Q: How does an antibody grip a surface where exposed aromatic rings lie among charged side chains? It has to cover the rings without leaving nearby charges short of partners. Here the target is a CSD domain-containing protein from the DPANN group, and the binder is an antibody Fv.

Target: MKGTVKFFNEGKGFGFIAGEDGKEYFVHKSGLKEGVTLNENDAVTFDVEEGDRGPKAANVAKEGSEAAPKSSEDKPKDPE

Starting binder: VH: QVQLQESGPGLVKPSQTLSLTCSFSGFLLNSKHIKVGWIRQPSGKGLEWLAYINYNDEKWYNPSLKSRLTISKDTSKNQVSLKITSVTAADTAVYFCARYENILIDYWGQGTLVTVSS VL: DIQMTQSTSSLSASVGDRVTITCRASQRIGNRLAWYQQKPGKAVKLLIYYAGYLDSGVPSRFSGSGSGTDYTLTISSLQQEDFATYFCQQSYTDHWTFGQGTKLEIK

Co-folded model of the target and the binder:
Amino acid sequence: MKGTVKFFNEGKGFGFIAGEDGKEYFVHKSGLKEGVTLNENDAVTFDVEEGDRGPKAANVAKEGSEAAPKSSEDKPKDPE
Amino acid sequence: QVQLQESGPGLVKPSQTLSLTCSFSGFLLNSKHIKVGWIRQPSGKGLEWLAYINYNDEKWYNPSLKSRLTISKDTSKNQVSLKITSVTAADTAVYFCARYENILIDYWGQGTLVTVSS
Amino acid sequence: DIQMTQSTSSLSASVGDRVTITCRASQRIGNRLAWYQQKPGKAVKLLIYYAGYLDSGVPSRFSGSGSGTDYTLTISSLQQEDFATYFCQQSYTDHWTFGQGTKLEIK
Repeated sequence: MKGTVKFFNEGKGFGFIAGEDGKEYFVHKSGLKEGVTLNENDAVTFDVEEGDRGPKAANVAKEGSEAAPKSSEDKPKDPE
Repeated sequence: QVQLQESGPGLVKPSQTLSLTCSFSGFLLNSKHIKVGWIRQPSGKGLEWLAYINYNDEKWYNPSLKSRLTISKDTSKNQVSLKITSVTAADTAVYFCARYENILIDYWGQGTLVTVSS
Repeated sequence: DIQMTQSTSSLSASVGDRVTITCRASQRIGNRLAWYQQKPGKAVKLLIYYAGYLDSGVPSRFSGSGSGTDYTLTISSLQQEDFATYFCQQSYTDHWTFGQGTKLEIK
């Protein structure tokens, strides 16, 4: 499923993704593919898992580019 | 590092206005994800949310108390204030300032006791 | 408003006991539930968010579970420092509501 990151709190390790189906999905840092970092408004792909706490995003990856990733450090932002 | 500190009058007489100030540090109220608000606890009782405010001056009030509450902010001083009009003994409580980030109330002040007494 | 009910106002327990505290919401809240610990004279501490995720620095003996309207906080082996009052809170709506609290006392 495709979606857009609503927010991701790096300090707490969780966020929410707005899915293309119009639903909101909880994402924990353990549901990210290795090396993935999320920022608000990132386009992502993810699986919906049914868990003990209801549906959540899993195997989250950014919608890829065939080009080499730009070196983009975390922007200076105030705490989320 | 995030800290919130409540300041209040300690004692207020019935029918007067209670004014509270929260001074915070370690963050700025400058993101749609952050709100600062007020929660109170009467002695031996549960917690009651009162109000919160965001960076864009949007305000949320407890509906049962809304007519008596005014929340405001001074972002240049990192302060959020609450006024409660026409107080009674039922307003006697410990008043907490707290930070809300996304779905969490993740930092609380230590609280300040306000007693409403003749 | 969504009412949050903690049916037990106080529990007595001993160090080493397993303790379970319950919280019921008046409607489904989509796991937008947090647990807090309150000790006299101290700032309230967030323990658990989104029904079951531990906040940073919270000991692993704490766990949260539940879904829909029924949620629990469990302490697997009670320690001396765990005697406190515990509150649940929903953030499903913009109008936060809390459970009445459950005071955990030394037996």

A: Every structure and outcome here is a computed prediction, not a measurement. Numbering runs sequentially along each chain. At the start, heavy Ile103 and light Tyr49, Tyr50 and Tyr53 help cover the target's Phe14, Phe16 and Phe26, while salt bridges reach its Lys12, Glu24 and Glu40.

Q: Should heavy N30K with heavy N102W be considered a gain-of-binding variant?

A: No, predicted binding is about the same, so the start remains the running best. Heavy Asn102 rests against target Phe7, and tryptophan also reaches target Lys6, Phe14 and Phe16, but polar contacts elsewhere are both gained and lost. Heavy position 30 makes no lasting contact either way.

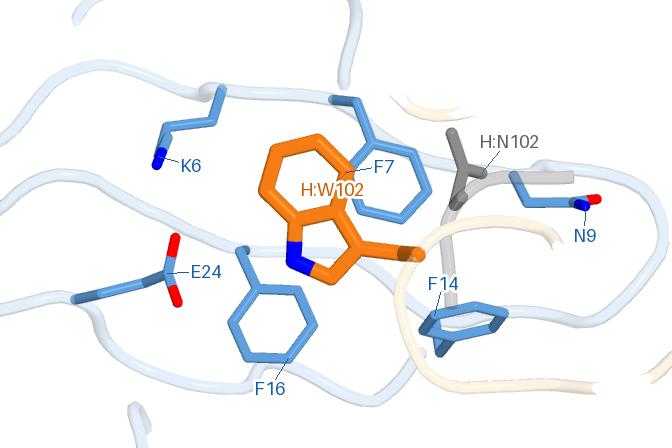
Heavy N102W, with the old side chain gray, the new one orange, and target residues including Phe7, Phe14 and Phe16 blue. The close-ups each come from a single predicted structure, whose polar contacts are dashed; only those that persist from model to model count as bonds in the text.

Q: What are heavy I34A, light R32L and light Y49N together likely to do to binding?

A: Diminish it greatly, by prediction, leaving no reliable pose. The swaps remove light Arg32, which pairs with target Glu24, and the light Tyr49 ring, which lies against target Phe14. Heavy Ile34 has no steady contact, but the blame cannot be divided.

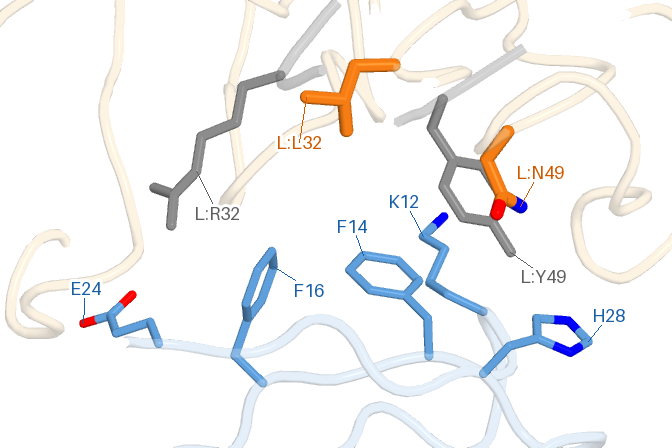
Light Y49N and R32L with target Lys12, Phe14, Phe16 and Glu24.

Q: If heavy D106Y went in, would the complex be more or less stable?

A: Far less stable, as modelled. Heavy Asp106 sits against target Lys12. A bulky ring may fit poorly there, though the variant has no dependable structure to show it.

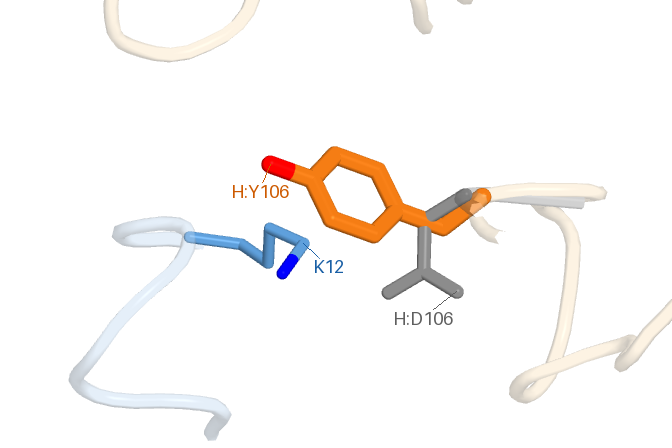
Heavy D106Y beside target Lys12.

Q: Does light G52K push affinity up or down?

A: Down, in the prediction. The backbone of light Gly52 hydrogen-bonds to target Arg53. The lysine's placement is uncertain, but a positive charge near that arginine plausibly meets repulsion.

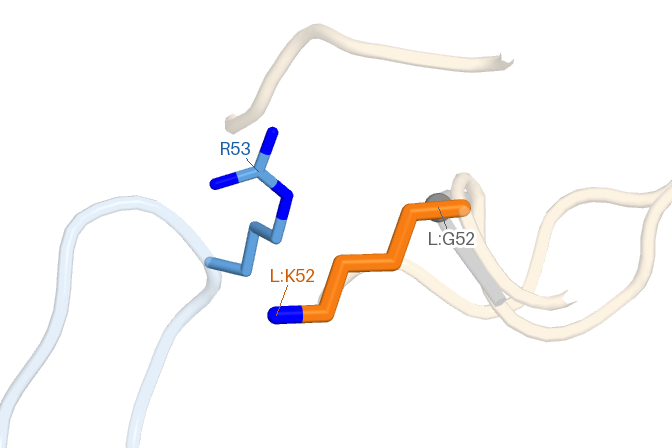
Light G52K beside target Arg53.

Q: Would heavy E101R likely compromise the binder's hold?

A: Yes, the hold is expected to weaken. Heavy Glu101 hydrogen-bonds to target Asn9. Arginine is longer and oppositely charged, so it may not suit that spot, but its contacts are unresolved.

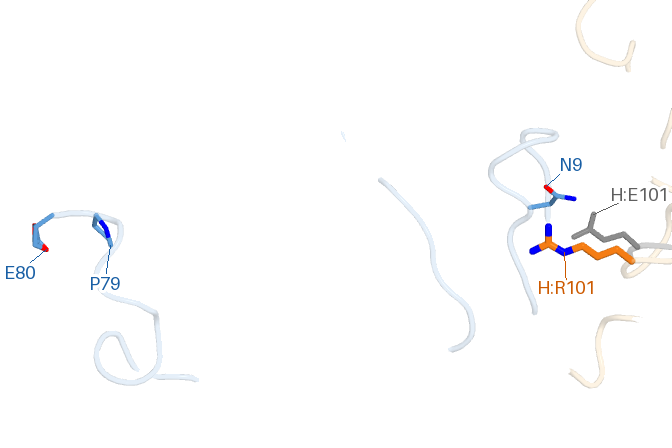
Heavy E101R with target Asn9, Pro79 and Glu80.

Q: Does light Y53Q count as a gain-of-binding variant?

A: No, it loses predicted binding. Light Tyr53 lies against target Phe26, His28 and Arg53. No clear pose emerges with glutamine, which probably cannot replace the ring's broad, flat surface.

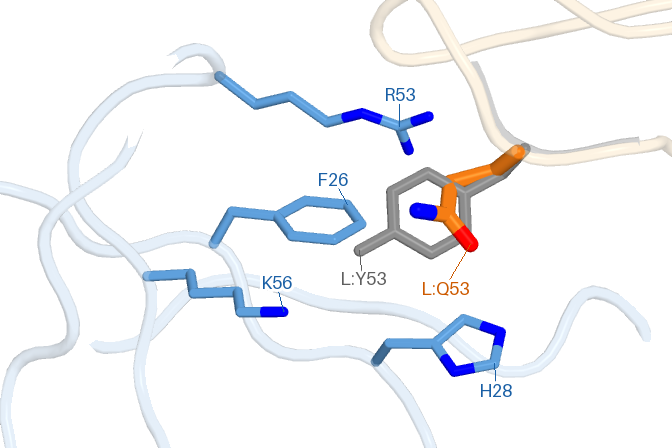
Light Y53Q with target Phe26, His28 and Arg53.

Q: What's light G52E likely to do to binding?

A: Enhance it, the prediction says, making this the running best. Light position 52 trades its backbone hydrogen bond to target Arg53 for a salt bridge with target Lys56. The pose shifts, and light Arg28 pairs with target Asp52. Since lysine fares worse here, this basic patch seems to favor an acid.

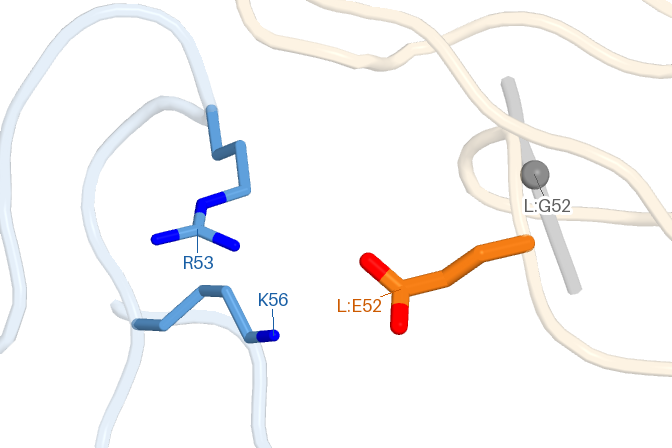
Light G52E with target Arg53 and Lys56.

Q: With light Y49D added, would the complex be more or less stable?

A: Much less stable, as computed, with no trustworthy pose. Light Tyr49, a framework residue, hydrogen-bonds to the backbone of target Lys12 and touches target Phe14 and His28. Aspartate is probably too short and polar for both jobs.

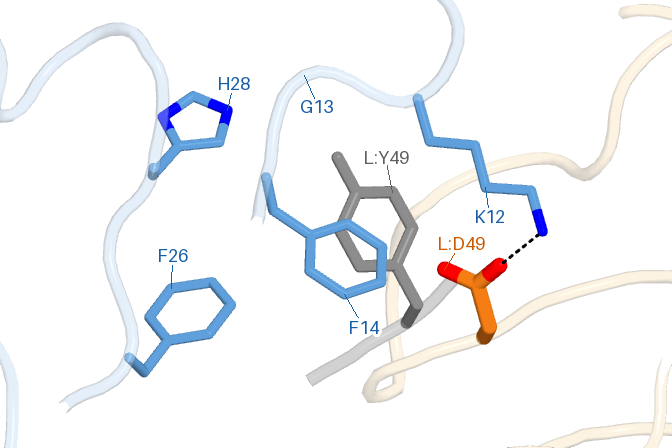
Light Y49D with target Lys12, Phe14 and His28.

Q: Which way do heavy N102E, heavy L104I and light N31L together push affinity?

A: Up, by prediction, and all three enter the running best. Heavy position 102 keeps its contact with target Phe7, and heavy 104 with target Lys12 and Phe14. Light Leu31 reaches target Gly54 as well as Arg53, and heavy Glu101 now meets target Phe7. Several polar contacts disappear, however, so the reason for the gain is unclear.

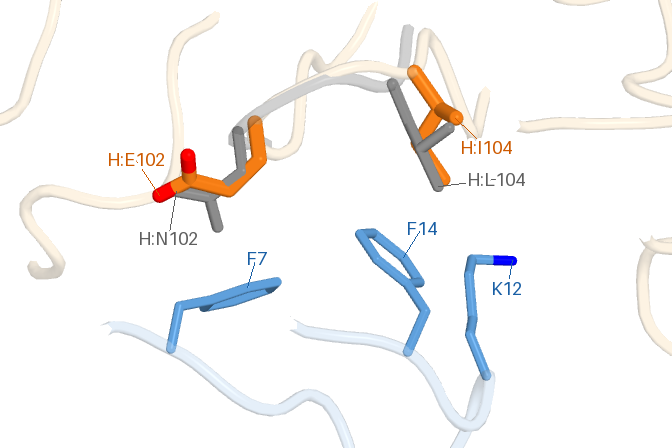
Heavy L104I and N102E with target Phe7, Lys12 and Phe14.

Q: Would heavy E101L with heavy I104L compromise the hold?

A: Unlikely; the modelled hold tightens, and both swaps carry forward. Heavy Leu101 gives up glutamate's hydrogen bond to target Asn9 but touches target Phe14 as well as Phe7. The restored heavy Leu104 keeps target Phe14 and leaves Lys12. A nonpolar side chain against two rings is a plausible source of the gain.

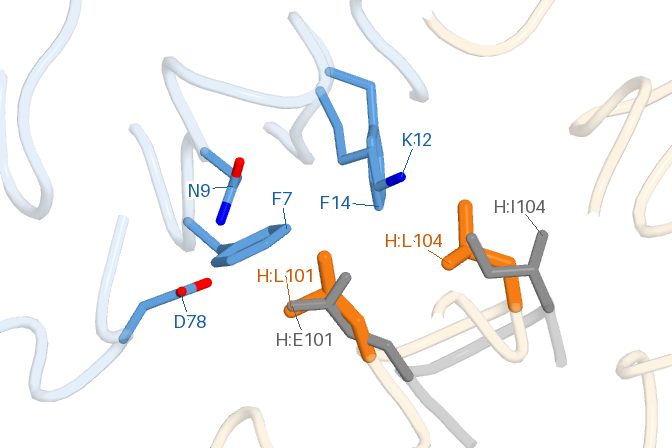
Heavy E101L and I104L with target Phe7, Asn9, Lys12 and Phe14.

Q: Should light L31G be considered a gain-of-binding variant?

A: Yes, it gains predicted binding and becomes the running best. Light Leu31 now lies against target Gly54 and Lys56, whereas glycine only grazes target Asp52 and Arg53. Yet light Tyr50 and Glu52 gain contacts with target Arg53, and light Tyr53 hydrogen-bonds to target Lys56. Removing the side chain may let this target loop settle against its other partners.

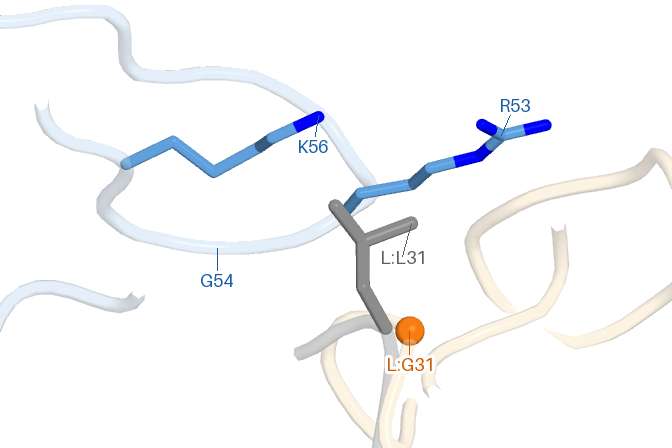
Light L31G with target Arg53, Gly54 and Lys56.

Q: What are heavy D106G and light A51S likely to do to binding?

A: Likely nothing, as computed, and neither is kept. Heavy Gly106 nearly loses aspartate's contact with target Lys12, while light position 51 only brushes target Arg53 either way. The aspartate appears dispensable, at least in this pairing.

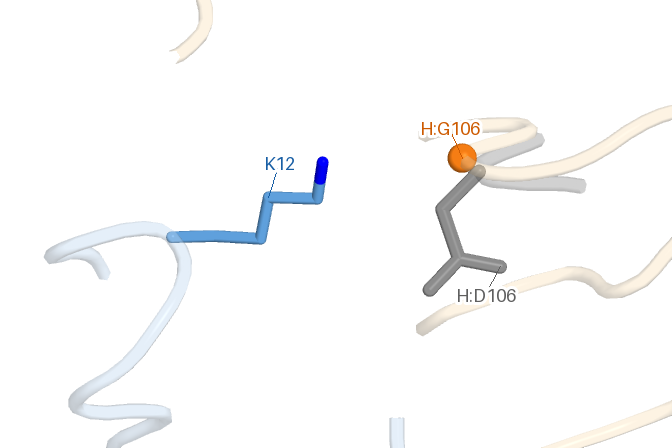
Heavy D106G beside target Lys12.

Q: If heavy L101E went in, would the complex be more or less stable?

A: Less stable, in the prediction. Glutamate regains the hydrogen bond to target Asn9, but both it and heavy Glu102 lose touch with target Phe14. This isolates heavy position 101 and suggests that covering the ring is worth more than the hydrogen bond.

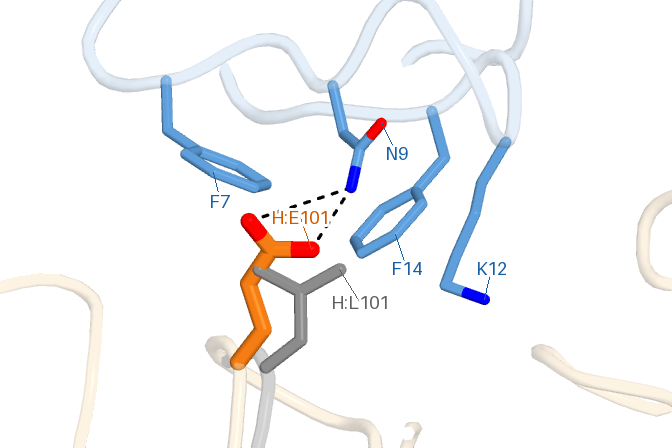
Heavy L101E with target Phe7, Asn9 and Phe14.

Q: Do light G31N and light E52G together push affinity up or down?

A: Predicted affinity goes down. Light Asn31 hydrogen-bonds to the backbone of target Arg53, while light Tyr50 and Gly66 lose their bonds to that residue. Removing light Glu52 also erases salt bridges to target Arg53 and Lys56. The asparagine apparently cannot make up the difference.

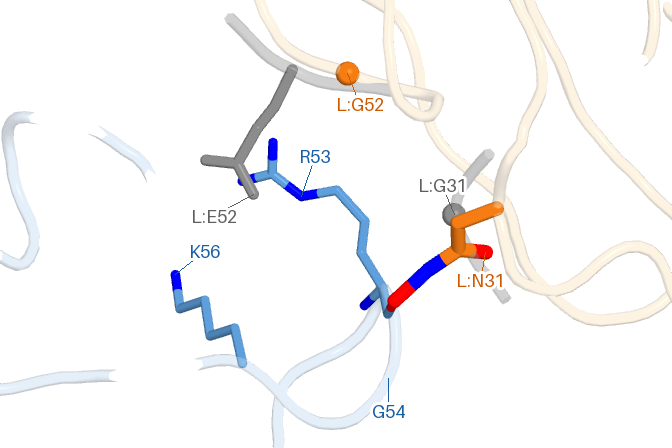
Light G31N and E52G with target Arg53, Gly54 and Lys56.

Q: Would light R28S with light Y53D compromise the hold?

A: Yes, the expected loss is severe. Light Ser28 cannot keep arginine's salt bridge to target Asp52. Light Asp53 still touches target His28 but loses tyrosine's contact with target Phe26 and its hydrogen bond to target Lys56. Either swap, or both, could be responsible.

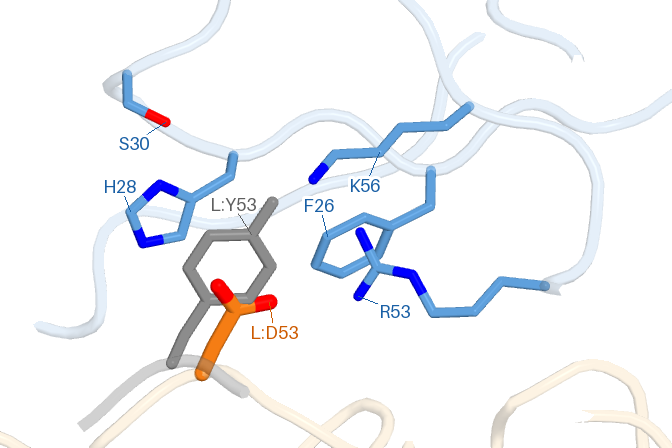
Light Y53D with target Phe26, His28 and Lys56.

Q: Is heavy D106Y with light R32K a gain-of-binding variant?

A: No, predicted binding falls sharply. Light Lys32 keeps the salt bridge to target Glu24 but loses arginine's contact with target Phe16. Heavy Tyr106 still touches target Lys12, so its contacts explain little, although its poor showing alone makes it a suspect.

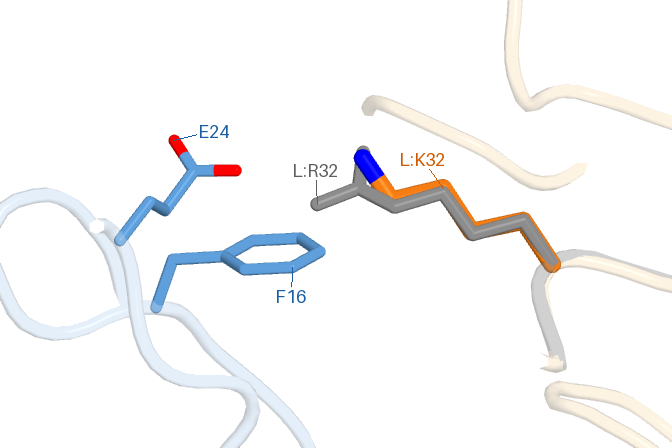
Light R32K with target Phe16 and Glu24.

Q: What's light Y49W likely to do to binding?

A: Diminish it, as modelled. Tryptophan keeps target Phe14 and His28 and reaches Phe26, but loses tyrosine's hydrogen bond to the backbone of target Lys12. Light Tyr50 and Glu52 also let go of target Lys56, so the larger ring may displace its neighbors.

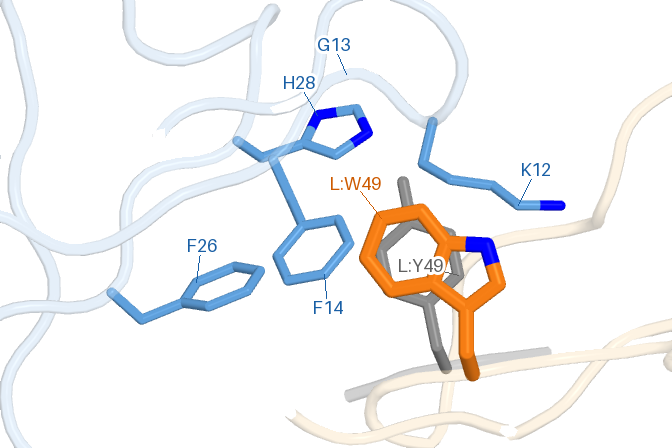
Light Y49W with target Lys12, Phe14, Phe26 and His28.

Q: Which design comes out best overall?

A: The one carrying heavy E101L and N102E with light N31G and G52E. It is predicted to bind far better than the start, with a confidently modelled interface.

Final binder: VH: QVQLQESGPGLVKPSQTLSLTCSFSGFLLNSKHIKVGWIRQPSGKGLEWLAYINYNDEKWYNPSLKSRLTISKDTSKNQVSLKITSVTAADTAVYFCARYLEILIDYWGQGTLVTVSS VL: DIQMTQSTSSLSASVGDRVTITCRASQRIGGRLAWYQQKPGKAVKLLIYYAEYLDSGVPSRFSGSGSGTDYTLTISSLQQEDFATYFCQQSYTDHWTFGQGTKLEIK

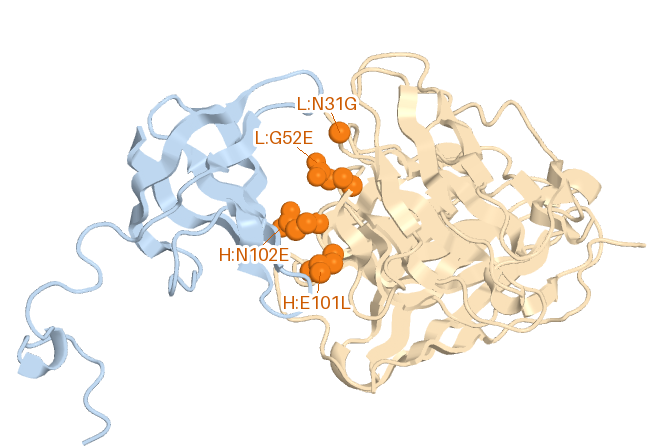
The whole final complex, with the target pale blue, the binder pale orange, and side chains that differ from the start as orange spheres.

Q: So what does this target want from a binder?

A: The predictions favor nonpolar cover for target Phe7, Phe14 and Phe16, supplied by heavy Leu101, Ile103 and Leu104. They favor tyrosines at light 49 and 53, which, like light Tyr50, combine ring contact with a hydrogen bond. Near target Arg53 and Lys56, they prefer glutamate at light 52 and glycine at light 31. The favored design also keeps salt bridges from light Arg28, Arg32 and Asp55 to target Asp52, Glu24 and Lys12, and from heavy Lys32 to target Glu40.

They disfavor charge at heavy 101, tyrosine at heavy 106, lysine at light 52, smaller polar replacements for light Tyr49 or Tyr53, and tryptophan at light 49, even though it touches more of the target.